The target is a DUF503 domain-containing protein from Youngiibacter, or possibly one domain of it: MIHTAIGRFTLRADHVNSLKEKRSIVSGLKSRVSSRFNASTCEADLMDSHKDIVIGVAVVSGSKETAMREMGRIADFIDLNGVAELISEEIEIHSF

The starting binder is a nanobody (VHH): EVQLVESGGGLVQAGGSLRLSCVASGIDISDKRMAWYRQPPGNERDWVATIRLDRANYADSVKGRFTVSRDNAKNTLYLQMNSLEPEDTATYYCWDLPNDIWGQGTLVTVSS

The site has a helical part, running from the target's Lys64 to Asp79, and a strand part, from Leu86 to Ile93. It mixes acidic side chains (Glu65, Asp76, Asp79, Glu89) with basic ones (Lys64, Arg69, Arg73) and hydrophobic ones (Met68, Leu86, Ile91, Ile93).

All structures and binding outcomes here are computational predictions, and none has been measured. Every substitution is in the nanobody, which is numbered sequentially rather than by an antibody scheme. Each step is compared with the parent, the best design up to that point.

## Step 1: Position 33

What happens on changing arginine 33 to leucine in CDR1?

Predicted affinity decreases sharply. Arg33 forms salt bridges with the target's Asp76 and Glu89, lies against Gly72 and hydrogen-bonds to its backbone. The variant cannot be placed reliably, probably because leucine offers neither a charge nor a side-chain hydrogen bond.

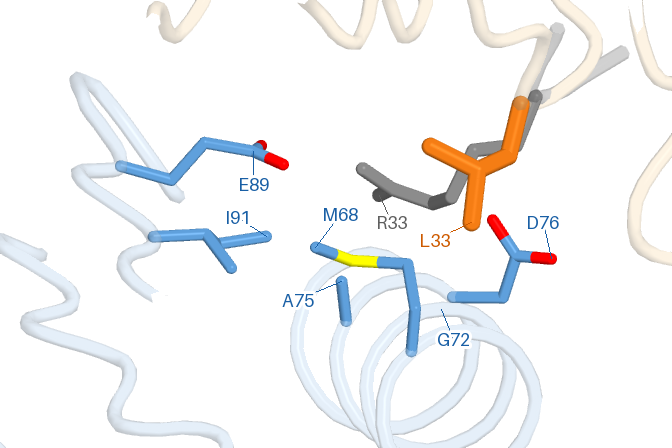
Arginine 33 to leucine near the target's Gly72, Asp76 and Glu89, with the old side chain gray, the new one orange and target residues blue. Throughout, dashed lines are the polar contacts of just the one model drawn; some don't hold up in repeat predictions, and the text doesn't count them.

## Step 2: Positions 33, 98 and 100

How does the binder fare with arginine 33 to lysine, proline 98 to tyrosine and aspartate 100 to asparagine?

Predicted affinity is much lower, and the binding geometry becomes uncertain. Lysine keeps the charge but lacks arginine's broad hydrogen-bonding group. In CDR3, asparagine cannot reproduce Asp100's salt bridge to the target's Arg69, while Pro98 has no steady contact to lose. No single substitution can be blamed.

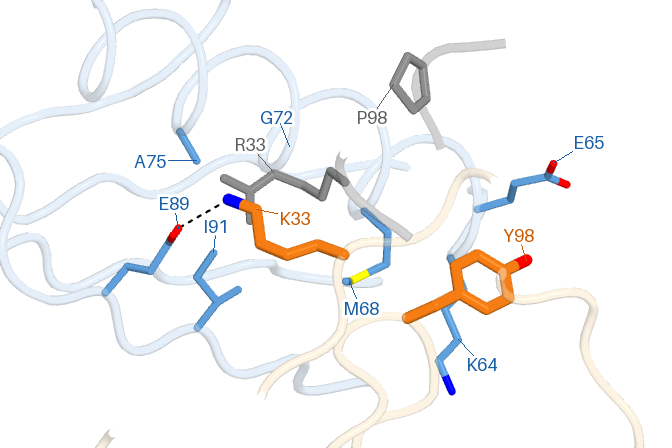
Arginine 33 to lysine and proline 98 to tyrosine, with target residues including Met68, Gly72 and Glu89.

## Step 3: Positions 33, 50 and 100

What follows from arginine 33 to histidine, threonine 50 to tyrosine and aspartate 100 to glycine?

The combination is predicted to be deleterious. His33 touches the target's Gly72 and hydrogen-bonds to Asp76, but the salt bridges from positions 33 and 100 disappear. In CDR2, Tyr50 packs against the target's Met68 and Ile91, and the binder's Arg52 gains a bridge to Glu89. These gains seem insufficient to offset the losses.

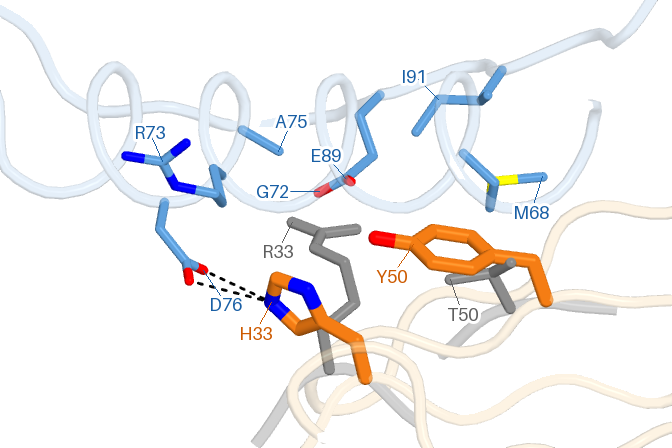
Arginine 33 to histidine and threonine 50 to tyrosine, with the target's Met68, Gly72, Asp76 and Ile91.

## Step 4: Position 50

What is the effect of threonine 50 to lysine?

It is expected to reduce affinity greatly. Thr50 only grazes the target's Met68, and no dependable model of the variant complex emerges. A long, charged side chain may be hard to accommodate beside that hydrophobic surface.

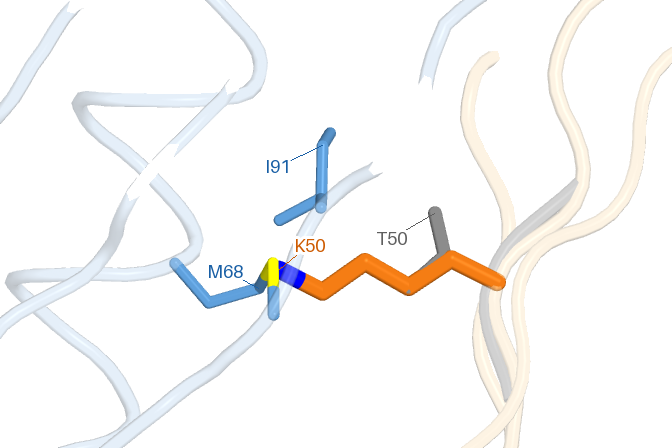
Threonine 50 to lysine, laid onto the parent's pose near the target's Met68 and Ile91.

## Step 5: Positions 54, 55 and 98

What do aspartate 54 to threonine, arginine 55 to glycine and proline 98 to isoleucine do together?

The modelled interface deteriorates severely, leaving no credible pose. Of the three original residues, only Arg55 in CDR2 steadily engages the target, pairing with Asp79 and Glu89 and resting on Leu86, Ser88 and Glu89. Removing that side chain is a plausible cause, though it is not tested alone.

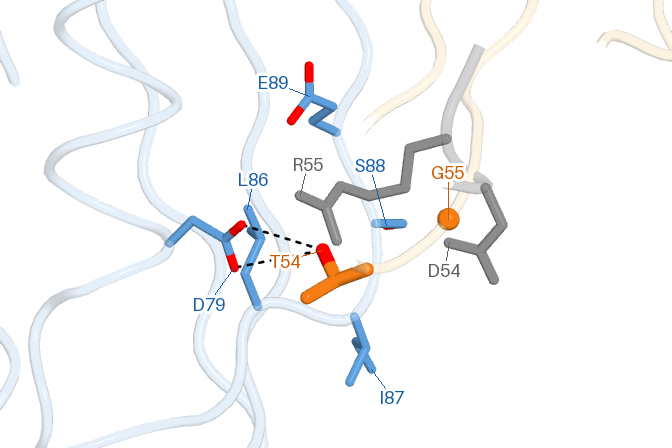
Arginine 55 to glycine and aspartate 54 to threonine, with the target's Asp79 and Leu86 to Glu89.

## Step 6: Position 53

How does leucine 53 to proline affect CDR2?

Predicted affinity decreases, and the binder's placement is unclear. Leu53 merely brushes the target's Asp79, so lost contact explains little. Proline restricts the backbone and may distort the loop carrying Arg52 and Arg55.

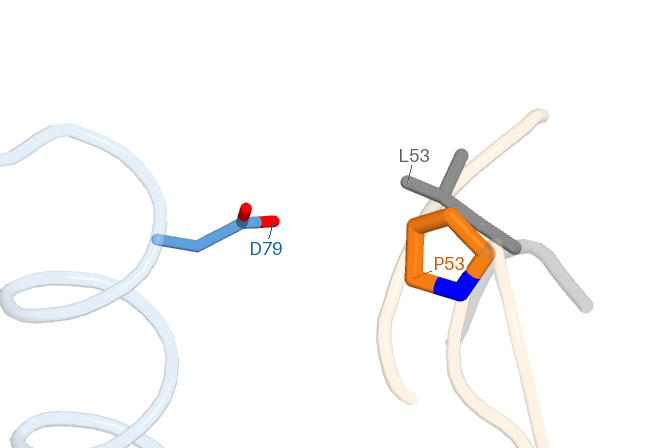
Leucine 53 to proline, laid onto the parent's pose beside the target's Asp79.

## Step 7: Positions 53, 55 and 100

What if leucine 53 to proline comes with arginine 55 to leucine and aspartate 100 to serine?

Predicted affinity is far lower, again without a trustworthy pose. The drop exceeds that of Pro53 alone, suggesting a further cost from the other two. They remove the charges that pair with the target's Asp79, Glu89 and Arg69, but their shares cannot be separated.

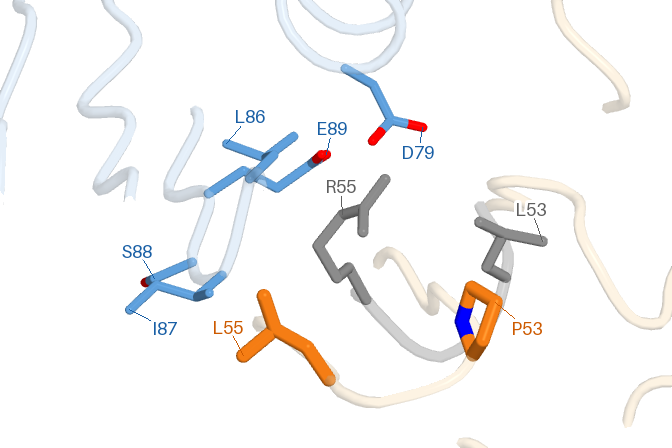
Arginine 55 to leucine and leucine 53 to proline, with the target's Asp79 and Leu86 to Glu89.

## Step 8: Position 100

What does aspartate 100 to tyrosine do by itself?

It is expected to reduce affinity. A bulky, neutral ring replaces the carboxylate paired with the target's Arg69, and the complex is no longer modelled with confidence. That salt bridge may help position CDR3.

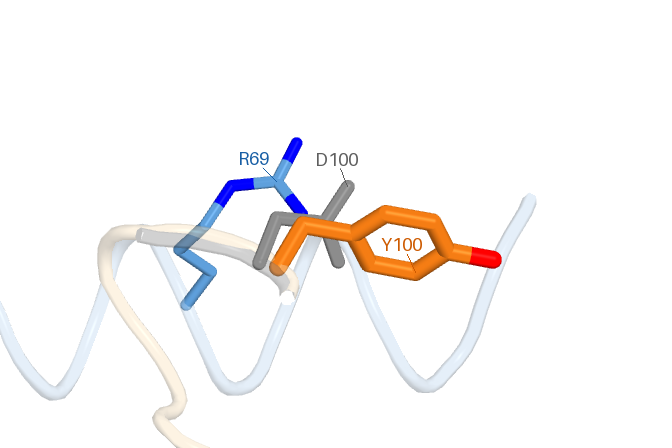
Aspartate 100 to tyrosine, laid onto the parent's pose beside the target's Arg69.

## Step 9: Position 98

What does proline 98 to isoleucine do by itself?

Predicted affinity increases. Where proline has no lasting contact, Ile98 packs against the target's Gly72 and Arg73, and the backbones of binder residues 97 and 98 hydrogen-bond to Arg69. A more adaptable backbone and a branched, nonpolar side chain probably let CDR3 settle against the helix. The loss in step 5 therefore likely stems from the other substitutions. This variant becomes the parent.

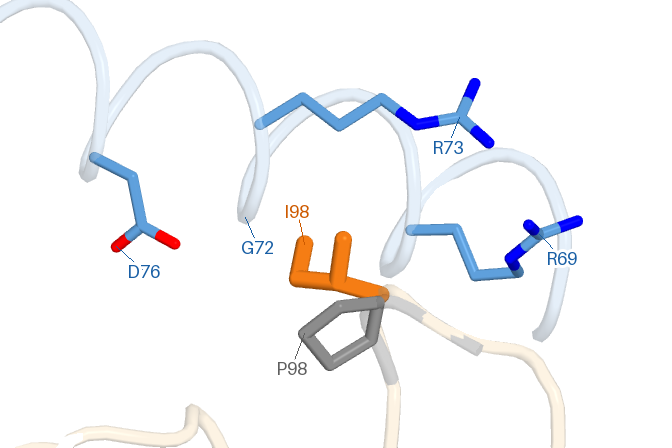
Proline 98 to isoleucine, with the target's Arg69, Gly72, Arg73 and Asp76.

## Step 10: Position 100

With Ile98 present, what is the result of aspartate 100 to tyrosine?

Predicted affinity is lower. Asp100's packing and salt bridge with the target's Arg69 are lost, and the binder adopts a different pose, with Tyr100 against Met68, Glu92 and Ile93. This fits the idea that aspartate helps orient the binder, and the parent keeps it.

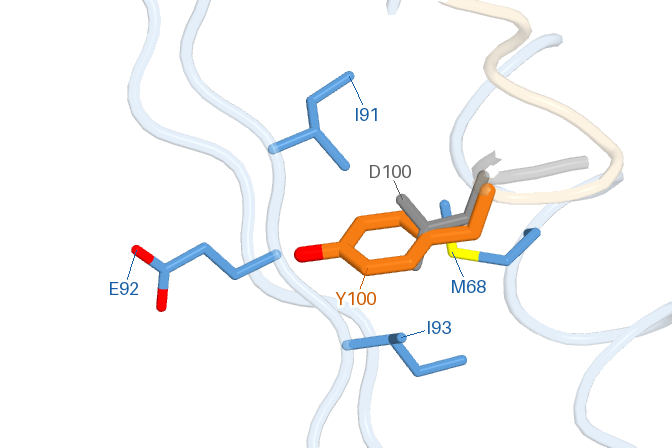
Aspartate 100 to tyrosine, with the old binder laid onto the new pose near the target's Met68, Glu92 and Ile93.

## Step 11: Positions 55, 97 and 99

What comes of arginine 55 to phenylalanine, leucine 97 to valine and asparagine 99 to alanine?

The modelled interface improves. Phe55 gives up the salt bridges to the target's Asp79 and Glu89 but covers the strand from Leu86 to Glu89, now including Ile87. Val97 keeps its contacts with Arg69 while losing Met68, and Ala99 lightly touches Arg69. No one substitution can take the credit, but a charge at position 55 appears dispensable. All three are carried forward.

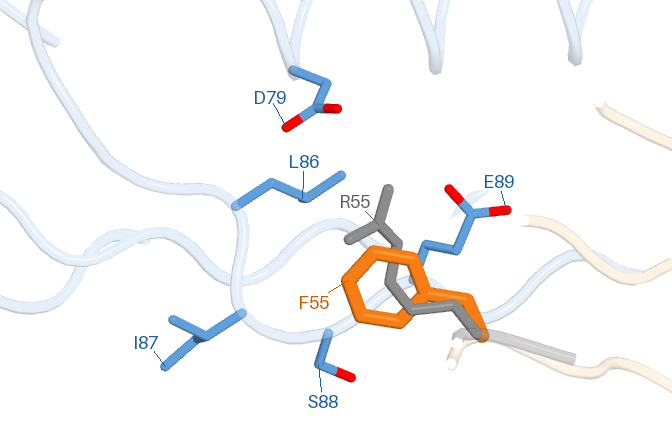
Arginine 55 to phenylalanine, with the target's Asp79 and Leu86 to Glu89.

## Step 12: Position 54

Does aspartate 54 to serine change anything?

It is predicted to be neutral. Neither residue makes steady contact with the target, which probably explains why removing the charge matters so little. The parent retains Asp54.

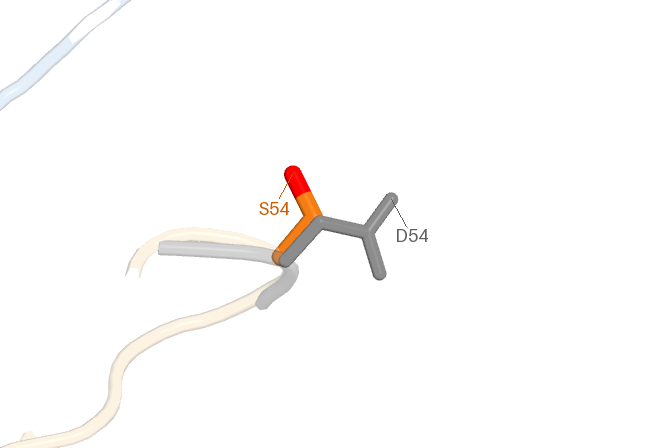
Aspartate 54 to serine, with no target residue close enough to be drawn.

## Step 13: Position 55

How does the binder respond to phenylalanine 55 to leucine?

Predicted affinity decreases. Leu55 still touches the target's Leu86, Ser88 and Glu89 but misses Ile87. Elsewhere, the binder's Trp47 loses contact with Ile93, while its Asn57 gains a hydrogen bond to Glu89. A broad, flat ring seems to cover this strand better than a smaller aliphatic group.

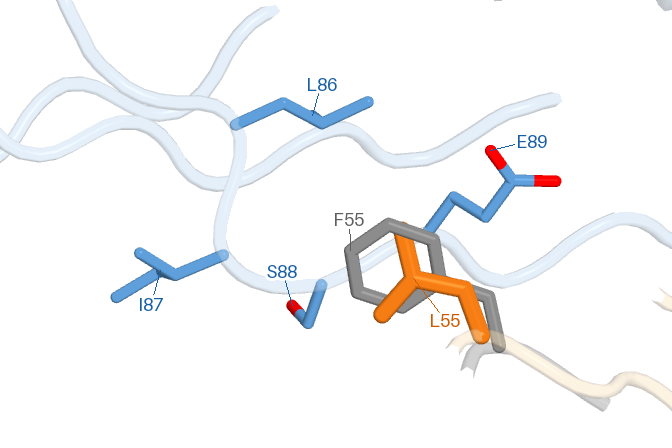
Phenylalanine 55 to leucine, with the target's Leu86, Ile87, Ser88 and Glu89.

## Step 14: Position 52

What happens with arginine 52 to tyrosine in CDR2?

The modelled interface deteriorates. Arg52 forms salt bridges with the target's Asp76 and Asp79, whereas Tyr52 only packs against and hydrogen-bonds to Asp79. A neutral ring is probably a poorer partner for this acidic patch.

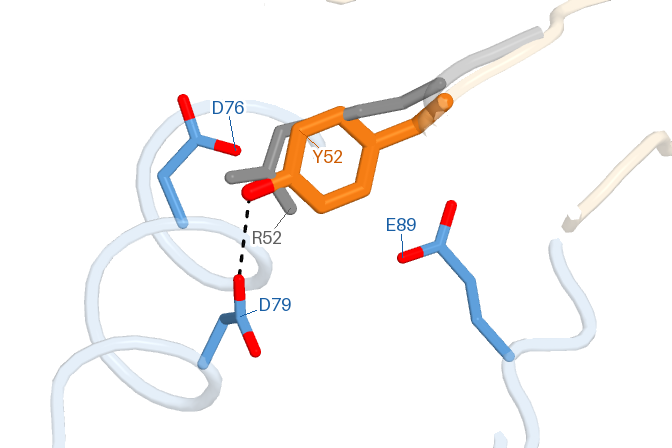
Arginine 52 to tyrosine, with the target's Asp76, Asp79 and Glu89.

## Step 15: Position 52

And what happens with arginine 52 to lysine?

Predicted affinity is about the same. Lys52 keeps the salt bridge to the target's Asp76 but not the one to Asp79. Taken with the tyrosine result, this suggests that a positive charge reaching Asp76 is what counts. The parent keeps Arg52.

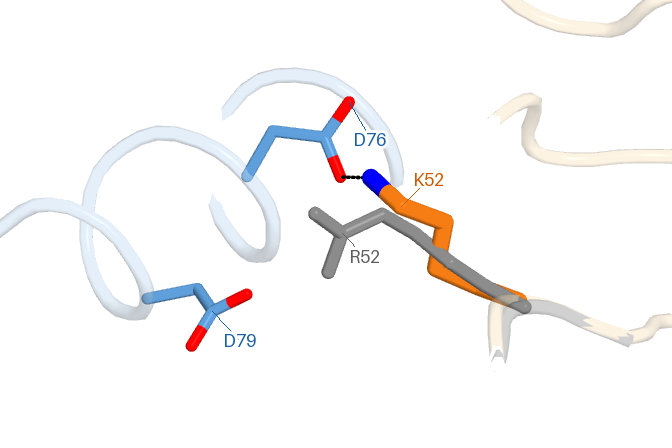
Arginine 52 to lysine, with the target's Asp76 and Asp79.

## Step 16: Position 95

What is the effect of tryptophan 95 to leucine in CDR3?

It is expected to enhance affinity. Trp95 lies against the target's Glu65, Met68 and Arg69, whereas Leu95 makes no steady contact. The backbone hydrogen bonds from the binder's Val97 and Ile98 to Arg69 also vanish. The contacts do not explain the gain, although relief of crowding is one possibility. This variant is the new parent.

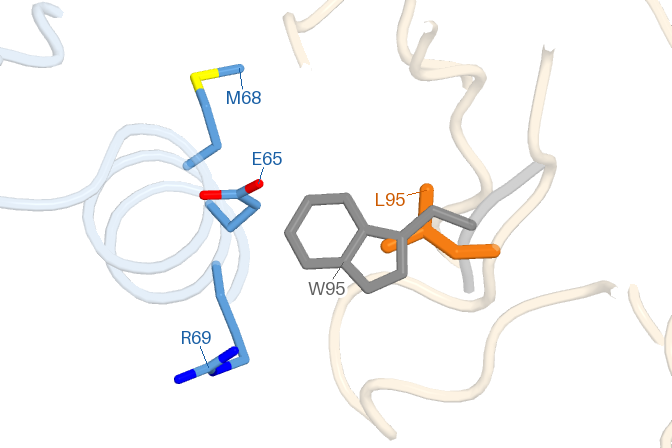
Tryptophan 95 to leucine, with the target's Glu65, Met68 and Arg69.

## Step 17: Position 97

What follows from valine 97 to tryptophan?

Predicted affinity falls steeply. Trp97 keeps valine's packing against the target's Arg69, adds a backbone hydrogen bond to it and reaches Met68. The binder's Tyr37 and Asn57 gain hydrogen bonds to Glu65 and Glu89, respectively. However, Asn57 loses its bond to the Glu89 backbone, and framework Trp102 leaves Glu65. The large ring may unsettle the wider fit, though the contacts alone do not account for so large a drop.

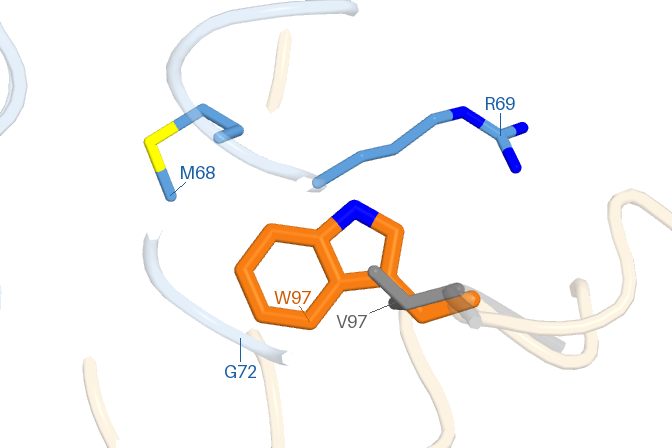
Valine 97 to tryptophan, with the target's Met68, Arg69 and Gly72.

## What the target wants

The best design is the one from step 16: EVQLVESGGGLVQAGGSLRLSCVASGIDISDKRMAWYRQPPGNERDWVATIRLDFANYADSVKGRFTVSRDNAKNTLYLQMNSLEPEDTATYYCLDVIADIWGQGTLVTVSS

It differs from the start at Phe55, Leu95, Val97, Ile98 and Ala99. Its predicted affinity is far higher, and its interface is modelled with confidence.

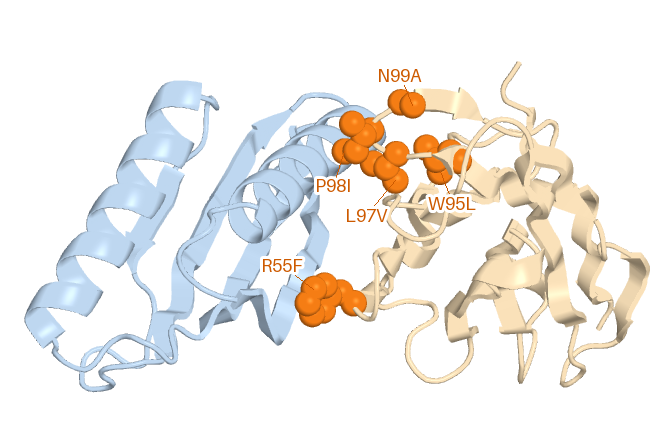
The whole final complex, with the target pale blue, the binder pale orange and side chains that differ from the start as orange spheres.

The predictions favor complementary charges along the helix: binder Arg33 against the target's Asp76 and Glu89, arginine or lysine at 52 against Asp76, and Asp100 against Arg69. They favor phenylalanine over leucine at 55 to cover the target's strand. In CDR3 they prefer moderately sized aliphatic residues, with leucine at 95, valine at 97 and isoleucine at 98.

Other binder contacts persist but are never tested by substitution. Asn57 hydrogen-bonds to the backbone of the target's Glu89 and Ile91. In the framework, Asp46 pairs with Lys64, Trp47 rests on Met68 and Ile93, and Tyr37 and Trp102 pack against Glu65.

The predictions argue against removing the charges at 33, 52 or 100, and against lysine at 50, proline at 53 or tryptophan at 95 or 97. Extra contacts alone are a poor guide to modelled affinity at this site.